# Tuning an antibody Fv against a bacterial aldolase

The target was a bacterial aldolase, possibly a single domain of it: MTTFNDREKGFESKFALDQDQEFRAMARRNKLLGLWAAEKMGLSADSSEEYAKAVVRADFEQPGEEDVFRKIAGDFKGSGLTVSEGEIRSKMDELASMARDQVRAGE

The starting antibody, numbered sequentially along each chain, was: VH: QVQLVQSGAEVKKPGSSVKVSCKASGGIFSRYGRHWVRQAPGQGLEWMGGISLLLGLTDYNQRFKGRVTITADESTSTAYMELSSLRSEDTAVYYCAREILKPGQLGLLDYWGQGTLVTVSS VL: DIVMTQTPLSLSVTPGQPASISCRSSQSLLAKNGKNKLHWYLQKPGQSPQLLIYFASNRFSGVPDRFSGSGSGTDFTLKISRVEAEDVGVYYCMQSLDPPYTFGQGTKLEIK

A model of the two together, with the target as the first chain:
């Protein structure tokens, strides 16, 4: 996929296997990332679940790895946390692998 | 041709539960969320909650405080809404509606089922 | 929760005349992606709601061009340029910016 302006053709040409699995994997990663970030911020169990849903929604409404990063980093800053860019990006990569495995396992 | 076909009318006693089904045809089931909206006799529309399997999201209106359970079965293209601890004020027509799951379009409900009348009486 | 307020709640119109319905939200419905998450539905007597206008101003498939929507932020308007008999029913605005999604109270349109 070269641009969002080629969106429908790009989605079809980029998905050699299963477009739905890619959406599921991205949503699962954002849920896991949101739960991780919520734990860092000390949120309650209920607030953590709602935060994770907000991360999933935000990325779907405006897709992009940088937008997800900025949301997490901004929310950490707003909570008075100092978490390095490197730690956030490393967690995003780790959780992307975990999410793909969970979607493949039917979780 | 998009169709959402709901289960038939039900008469229930207070304290019991009801489970309404919504079978979809047309389109790929996973590409659409399913939402439930009810309408009491002579009243307006009230959103109850929705499910998107593609995104792993299930949302509920807090007004129902754990009495509503929304599920979906991708293999049968069917969504379900279960309302427990029924009261007489739960007498309403219950609609399912299809949500377009495209980036930037969350919450857009394009097609609605025919509605299911649930009557709660002693 | 986002409160949606419609005015008027009832409207009686001579066929061929225009009609206008207002919807106000308790907070801005303008999303970060630039879309106003405001939709209009018509519920004809004895029928399910049907989508008329999405994202404030886009007509849904099959909706006649006498229907138009406008507005941004907190103030939105549905207009019918020439009311016809088939337009009778209850009109609802709905916000989909954040759950819980909420509806206006409805505007009942009748023919004089």
């Amino acid at each position: 996929m070269t641009t969002f302006n080629d969106r429908e053709k790009g989605f079809e040409s980029k998905f050699a296997l299963d477009q739905d699995q890619e959406f599921r994997a991205m949503a699962r990663r954002n849920k896991l990332l949101g739960l991780w970030a919520a734990e860092k911020m000390g949120l309650s169990a209920d607030s953590s679940e709602e935060y994770a849903k907000a991360v999933v929604r935000a990325d779907f409404e405006q897709p992009g790895e940088e937008d997800v990063f900025r949301k997490i980093a901004g929310d950490f800053k707003g909570s008075g946390l100092t978490v390095s860019e490197g730690e956030i990006r490393s967690k995003m990569d780790e959780l992307a692998s975990m999410a793909r495995d969970q979607v493949r396992a039917g979780e | 041709q998009v169709q959402l076909v709901q289960s038939g009318a039900e008469v229930k006693k207070p304290g019991s539960s009801v489970k309404v089904s919504c079978k979809a045809s047309g389109g790929i089931f996973s590409r659409y969320g399913r939402h439930w909206v009810r309408q009491a006799p002579g009243q307006g529309l009230e959103w109850m909650g929705g499910i998107s399997l593609l995104l792993g999201l299930t949302d509920y209106n807090q007004r129902f405080k754990g009495r509503v359970t929304i599920t979906a079965d991708e293999s049968t293209s069917t969504a379900y809404m279960e309302l427990s601890s029924l009261r007489s004020e739960d007498t309403a027509v219950y609609y399912c509606a299809r949500e377009i799951l495209k980036p930037g379009q969350l919450g857009l409900l394009d097609y609605w089922g025919q509605g299911t009348l649930v009557t709660v009486s002693s | 929760d986002i409160v949606m307020t419609q005015t008027p709640l009832s409207l009686s119109v001579t066929p061929g005349q225009p009609a206008s319905i207002s919807c106000r939200s308790s907070q801005s419905l303008l999303a970060k992606n630039g879309k106003n998450k405001l939709h209009w539905y018509l519920q004809k007597p004895g029928q399910s709601p049907q989508l008329l206008i999405y994202f404030a101003s886009n007509r849904f498939s099959g909706v006649p061009d006498r229907f138009s929507g406008s507005g941004s932020g907190t103030d939105f308007t549905l207009k019918i340029s020439r009311v016809e008999a088939e337009d009778v029913g209850v009109y609802y605005c709905m916000q989909s910016l954040d759950p819980p999604y909420t509806f206006g109270q409805g505007t009942k349109l009748e023919i004089k």

Every structure and binding outcome here was predicted by computation, not measured.

## Candidate 1

Heavy-chain Ser30Arg and Gln105Tyr were assessed together, and the candidate was predicted to outperform the starting design, becoming the incumbent. Ser30 had hydrogen-bonded to target Asp20, whereas the longer, positive arginine lay against it and formed a salt bridge. Arg30 also sat near the like-charged target Arg24, which lost its salt bridge to heavy-chain Glu74.

Position 105 kept its backbone hydrogen bond to target Glu61. The new charge pair was a plausible source of the gain, but neither mutation was tested alone.

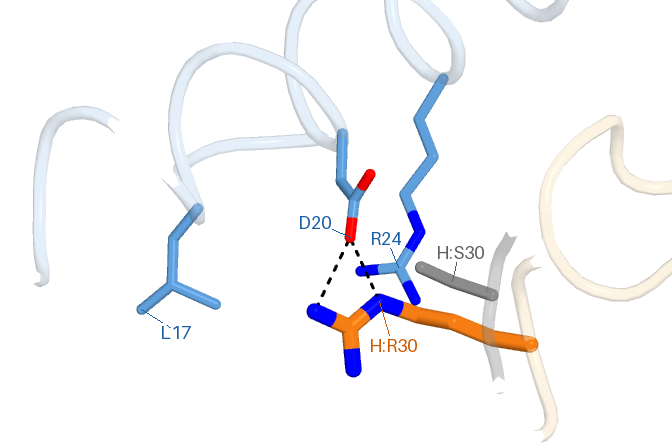
Heavy-chain Ser30Arg is shown with the old side chain in gray, the new one in orange, and target Leu17, Asp20 and Arg24 in blue. In every panel, a dashed line is a polar contact in that particular model; the text follows the consensus of the predictions, so the two can differ.

## Candidate 2

The light-chain Ala31Ser variant's predicted affinity stayed about level with the incumbent's. Neither residue made a lasting target contact, although nearby light-chain Asn33 traded a hydrogen bond with target Gln62 for one to the backbone of target Glu61. Alanine was kept.

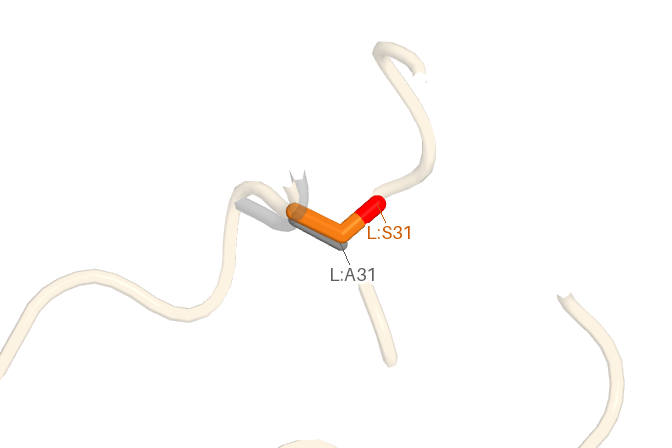
Light-chain Ala31Ser is shown, with no target residue near enough to draw.

## Candidate 3

Together, heavy-chain Leu55Glu and Gly104Asp pushed predicted binding sharply downward. Leu55 had rested on target Ala27 and Phe60, while the Gly104 backbone had hydrogen-bonded to target Glu61. The antibody now docked differently, with Glu55 salt-bridging target Arg7 and touching target Phe11 and Lys14, and Asp104 lacking a steady partner.

Charge probably suited neither the nonpolar patch nor the close backbone approach, though the two effects could not be separated. Both mutations were dropped.

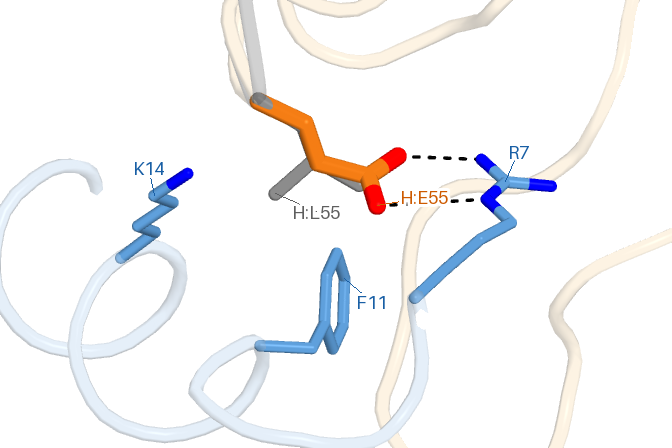
Heavy-chain Leu55Glu is shown with target Arg7, Phe11 and Lys14, the incumbent overlaid on the candidate's pose.

## Candidate 4

With heavy-chain Leu55Gly and light-chain Pro99Val, the binder was predicted to fall far short of the incumbent. It could not be placed reliably on the target, so its contacts were unknown. Glycine removed the side chain that had covered target Ala27 and Phe60, and valine replaced the ring that had met target Arg57. Either could have been responsible, and neither was kept.

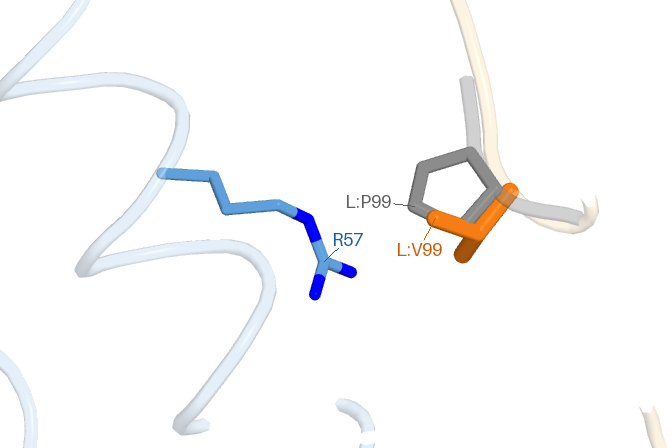
Light-chain Pro99Val is overlaid on the incumbent's pose beside target Arg57.

## Candidate 5

The light-chain Leu97Arg variant's computed affinity roughly matched the incumbent's. Neither side chain engaged the target steadily, which probably explained why adding a charge mattered so little. Leucine stayed.

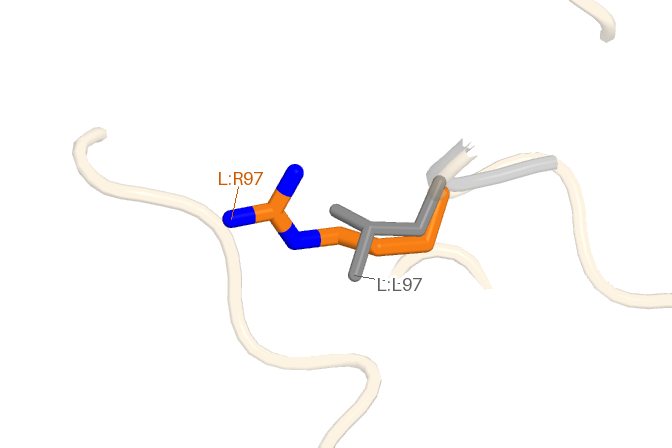
Light-chain Leu97Arg is shown, with no target residue within drawing range.

## Candidate 6

Heavy-chain Leu57Tyr and Asp59Gln basically moved predicted binding nowhere. Tyrosine preserved leucine's packing against target Lys53 and Val56 and also reached target Arg57. Asp59 had formed a salt bridge with that arginine while lying near the like-charged target Glu50, and neutral glutamine hydrogen-bonded to both.

Added packing and relief from repulsion may have balanced the lost salt bridge. The incumbent remained unchanged.

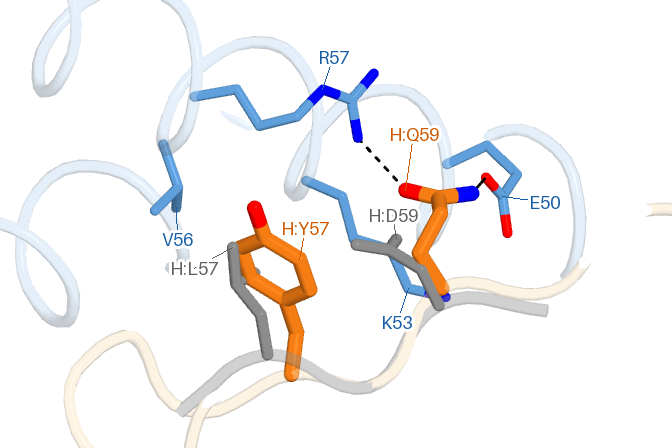
Heavy-chain Leu57Tyr and Asp59Gln are shown with target Glu50, Lys53, Val56 and Arg57.

## Candidate 7

Heavy-chain Arg31Lys and Leu55Met were assessed, and the modelled binder greatly underperformed the incumbent. Lysine retained the positive charge but not the salt bridge to target Asp20. Methionine still touched target Phe60 but exchanged target Ala27 for Val56. Heavy-chain Leu54 also lost its packing against target Asp20 and Phe23, as did heavy-chain Pro103 against target Phe60.

Both swaps were chemically conservative, suggesting that exact shape mattered at one or both positions. The pair was discarded.

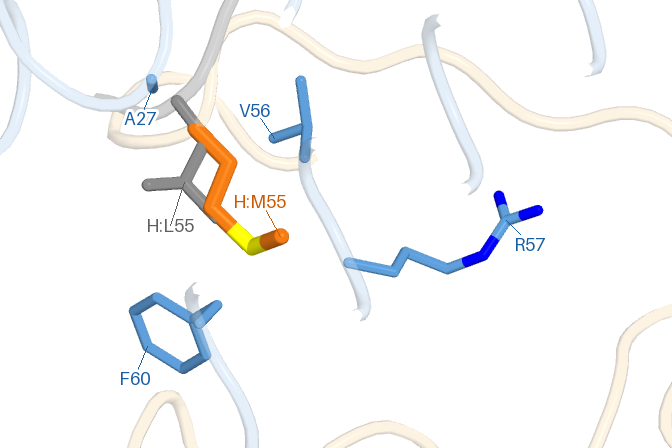
Heavy-chain Leu55Met is shown with target Ala27, Val56, Arg57 and Phe60.

## Candidate 8

The heavy-chain Asp110Glu variant's affinity was expected to stay near the incumbent's. The mutation lengthened an acidic side chain that had no stable target contact before or after, and it was not adopted.

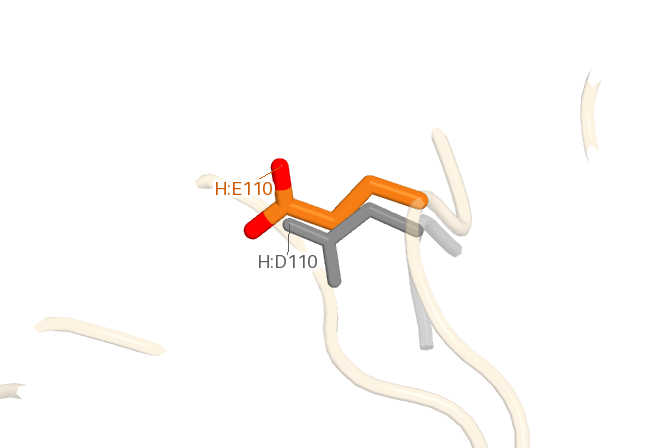
Heavy-chain Asp110Glu is shown, with no target residue close enough to include.

## Candidate 9

Light-chain Pro99Ala drove predicted binding steeply downward, leaving no trustworthy docked arrangement. Proline had leaned against target Arg57. Alanine offered less surface and more backbone freedom, so it may have weakened that contact or altered the loop's shape. Proline was retained.

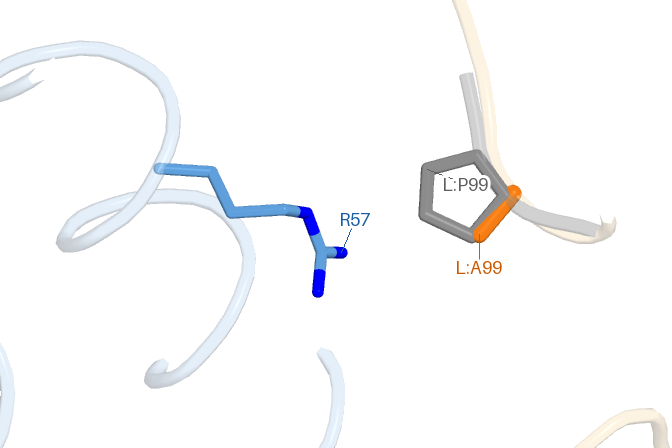
Light-chain Pro99Ala is overlaid on the incumbent's pose beside target Arg57.

## Candidate 10

With light-chain Pro99Leu, the binder was predicted to underperform the incumbent by a wide margin. The antibody shifted, and instead of meeting target Arg57 as proline had, leucine only grazed target Asn5 and Arg7. Heavy-chain Leu55 lost contact with target Ala27, and heavy-chain Tyr105 lost its backbone hydrogen bond to target Glu61.

This incumbent apparently could not accommodate leucine without disturbing the wider interface, and the mutation was set aside.

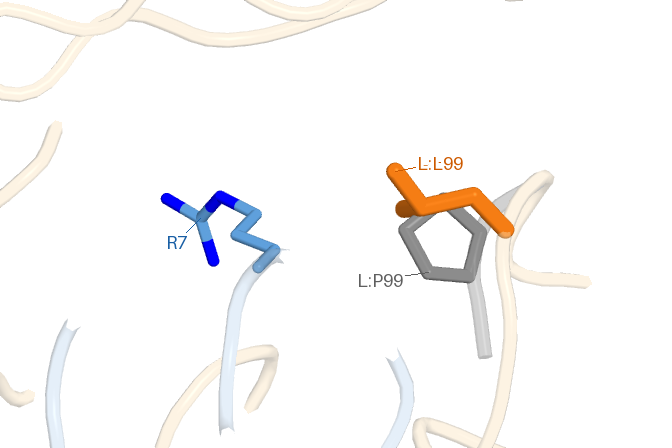
Light-chain Pro99Leu is shown with target Arg7, the incumbent overlaid on the candidate's pose.

## Candidate 11

The heavy-chain Leu55His variant's predicted affinity sank far below the incumbent's, and no dependable binding geometry emerged. Because position 55 changed alone, its importance was now clear. A flat, polar ring was probably a poor substitute for branched, nonpolar leucine against target Ala27 and Phe60. Leucine stayed.

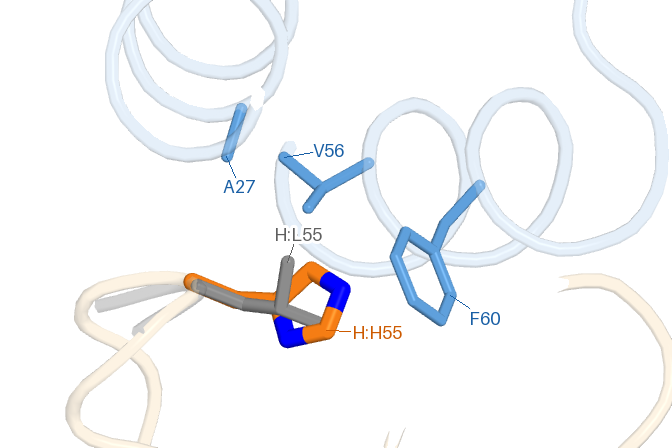
Heavy-chain Leu55His is overlaid on the incumbent's pose with target Ala27, Val56 and Phe60.

## Candidate 12

Heavy-chain Ser52Ile pushed predicted binding upward, and this candidate became the incumbent. Neither serine nor isoleucine touched the target steadily. Elsewhere, however, heavy-chain Asp59 gained a salt bridge to target Lys53, and heavy-chain Leu101 settled against target Phe60. The benefit therefore seemed indirect, perhaps because the bulkier side chain helped position the binding loops.

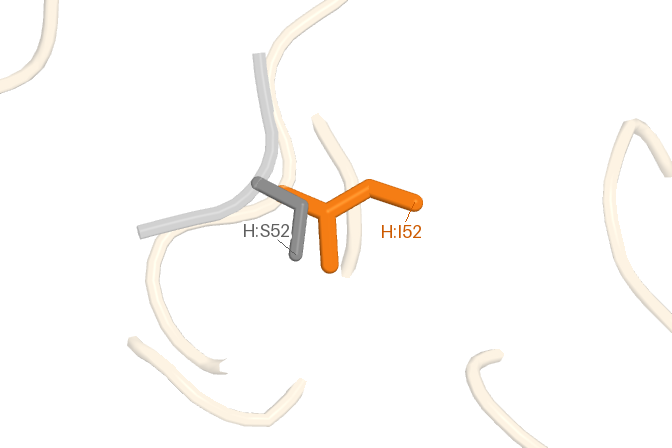
Heavy-chain Ser52Ile is shown, with no target residue near enough to draw.

## Candidate 13

Heavy-chain Leu57Gln was assessed, and the binder was predicted to perform far worse than the incumbent. Its placement on the target was too uncertain to interpret. Leucine had lain against target Val56 and Lys53, whose side chain is largely hydrocarbon despite its charged tip. Since tyrosine had been tolerated alongside heavy-chain Asp59Gln, the site probably needed nonpolar surface more than leucine specifically. Glutamine was rejected.

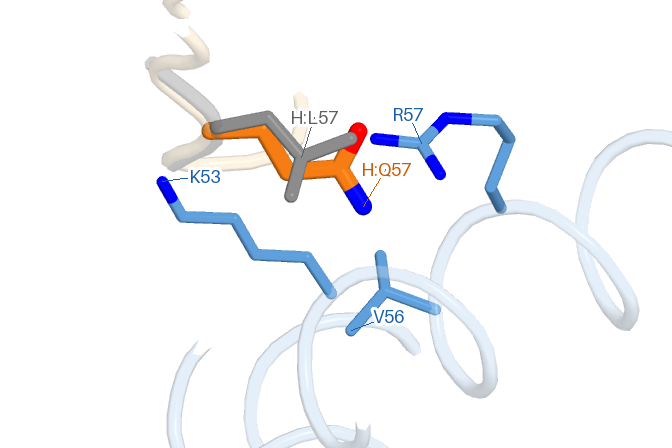
Heavy-chain Leu57Gln is overlaid on the incumbent's pose with target Lys53, Val56 and Arg57.

## Candidate 14

The light-chain Asn33Thr variant's computed affinity fell below the incumbent's. Both residues merely brushed target Glu61 and Gln62, so local contacts did not explain the decline. The salt bridge between heavy-chain Asp59 and target Lys53 disappeared, hinting at a more distant effect. Asparagine was kept.

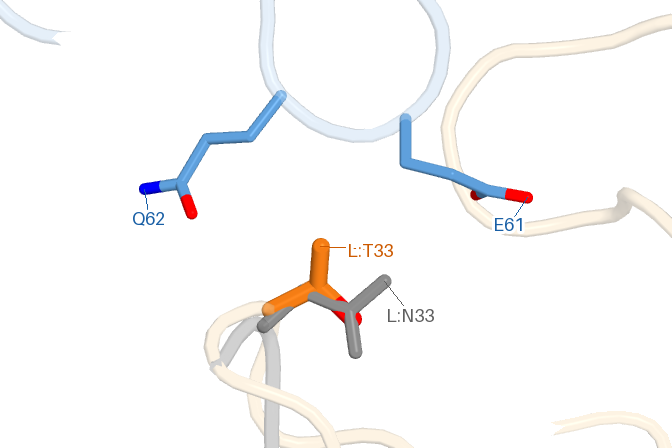
Light-chain Asn33Thr is shown with target Glu61 and Gln62.

## Candidate 15

Heavy-chain Leu54Tyr sent predicted binding sharply downward. Tyrosine touched target Asp20, Phe23 and Arg24, just as leucine had, and even added a hydrogen bond to Asp20. However, heavy-chain Arg30 stopped packing against that aspartate, and heavy-chain Asp59 lost its salt bridge to target Lys53.

The larger ring may have crowded its neighbors at a cost exceeding the hydrogen bond's value. It was not carried forward.

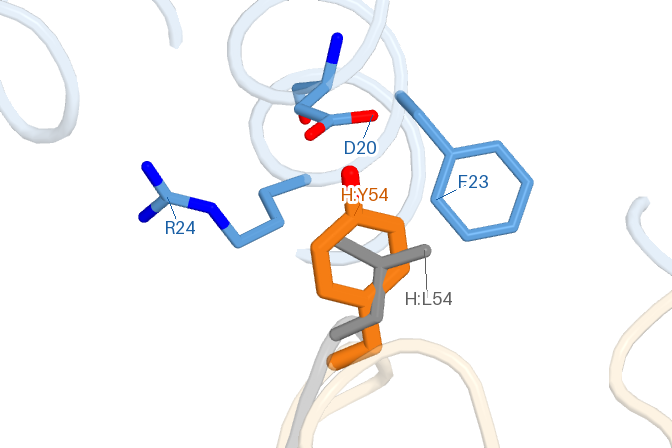
Heavy-chain Leu54Tyr is shown with target Asp20, Phe23 and Arg24.

## Candidate 16

Heavy-chain Leu54Tyr was assessed with heavy-chain Asp59Ile, and the modelled binder underperformed the incumbent. Tyrosine again hydrogen-bonded to target Asp20 while heavy-chain Arg30 lost its packing there. Isoleucine only skimmed target Lys53 and Arg57, where aspartate had made salt bridges, and heavy-chain Pro103 lost contact with target Phe60.

The decline was smaller than with tyrosine alone, possibly because removing the acid relieved repulsion from target Glu50. Neither mutation was retained.

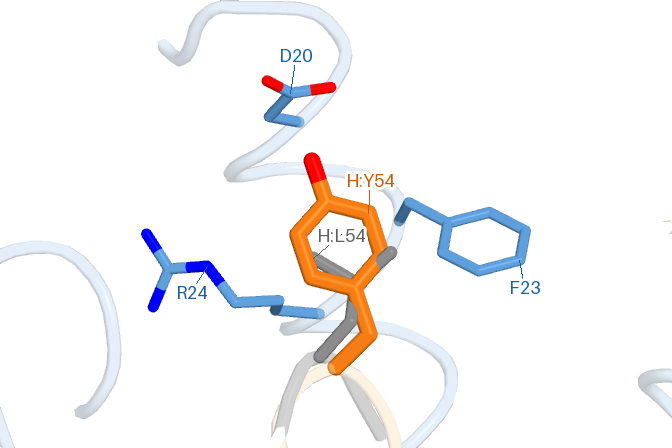
This candidate's heavy-chain Leu54Tyr is shown with target Asp20, Phe23 and Arg24.

## Candidate 17

Tried on the current incumbent, light-chain Pro99Leu raised predicted affinity and was adopted. Leucine took over proline's packing against target Arg57, while heavy-chain Leu106 lost its own contact with that residue.

The same mutation had been strongly unfavorable in candidate 10, which differed only in having serine instead of isoleucine at heavy-chain position 52. Ile52 may have steadied the interface enough to accommodate leucine, although the contacts alone did not explain the gain. A mutation's value could thus depend on a residue in the other chain.

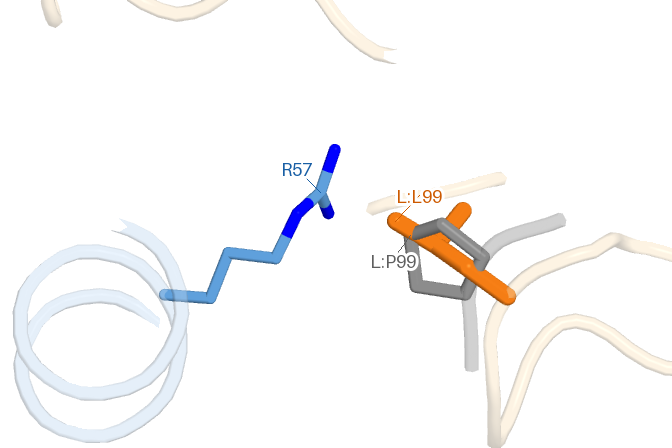
Light-chain Pro99Leu is shown with target Arg57.

## The final design and what the target wants

Candidate 17 was the best overall, with predicted binding far stronger than at the start. It carried heavy-chain Ser30Arg, Ser52Ile and Gln105Tyr, plus light-chain Pro99Leu.

Its sequence was: VH: QVQLVQSGAEVKKPGSSVKVSCKASGGIFRRYGRHWVRQAPGQGLEWMGGIILLLGLTDYNQRFKGRVTITADESTSTAYMELSSLRSEDTAVYYCAREILKPGYLGLLDYWGQGTLVTVSS VL: DIVMTQTPLSLSVTPGQPASISCRSSQSLLAKNGKNKLHWYLQKPGQSPQLLIYFASNRFSGVPDRFSGSGSGTDFTLKISRVEAEDVGVYYCMQSLDLPYTFGQGTKLEIK

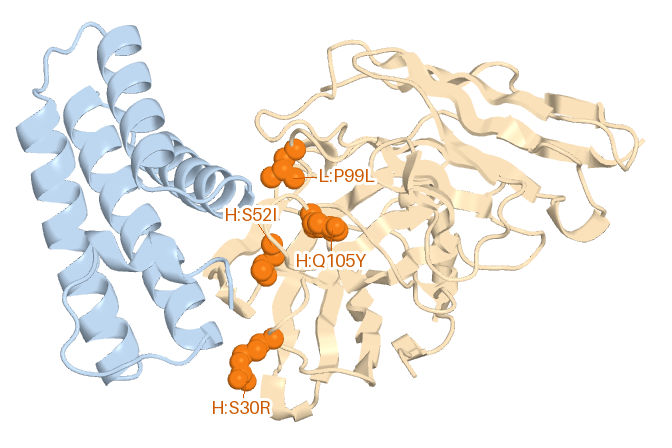
The final complex is shown with the target in pale blue, the binder in pale orange, and side chains changed from the start as orange spheres.

The predictions favored a nonpolar core of heavy-chain leucines: Leu54 against target Asp20, Phe23 and Arg24, Leu55 against target Ala27 and Phe60, and Leu57 against target Lys53 and Val56. Heavy-chain Leu101, Pro103 and Leu106 added further cover for target Phe60.

Around that core, the favored design matched charges. Heavy-chain Arg30 and Arg31 paired with target Asp20, and light-chain Lys37 paired with target Glu61, which also hydrogen-bonded to the backbone of heavy-chain residues 104 to 106. Heavy-chain Asp59 met target Lys53 and Arg57, though glutamine was tolerated there alongside heavy-chain Tyr57. At light-chain position 99, the predictions preferred proline with heavy-chain Ser52, but leucine once Ile52 was present.

They disfavored polar replacements at heavy-chain positions 55 and 57, tyrosine at heavy-chain position 54, and threonine at light-chain position 33. Overall, they rewarded well-fitted nonpolar side chains bordered by complementary charges, with each mutation judged in the sequence that would carry it.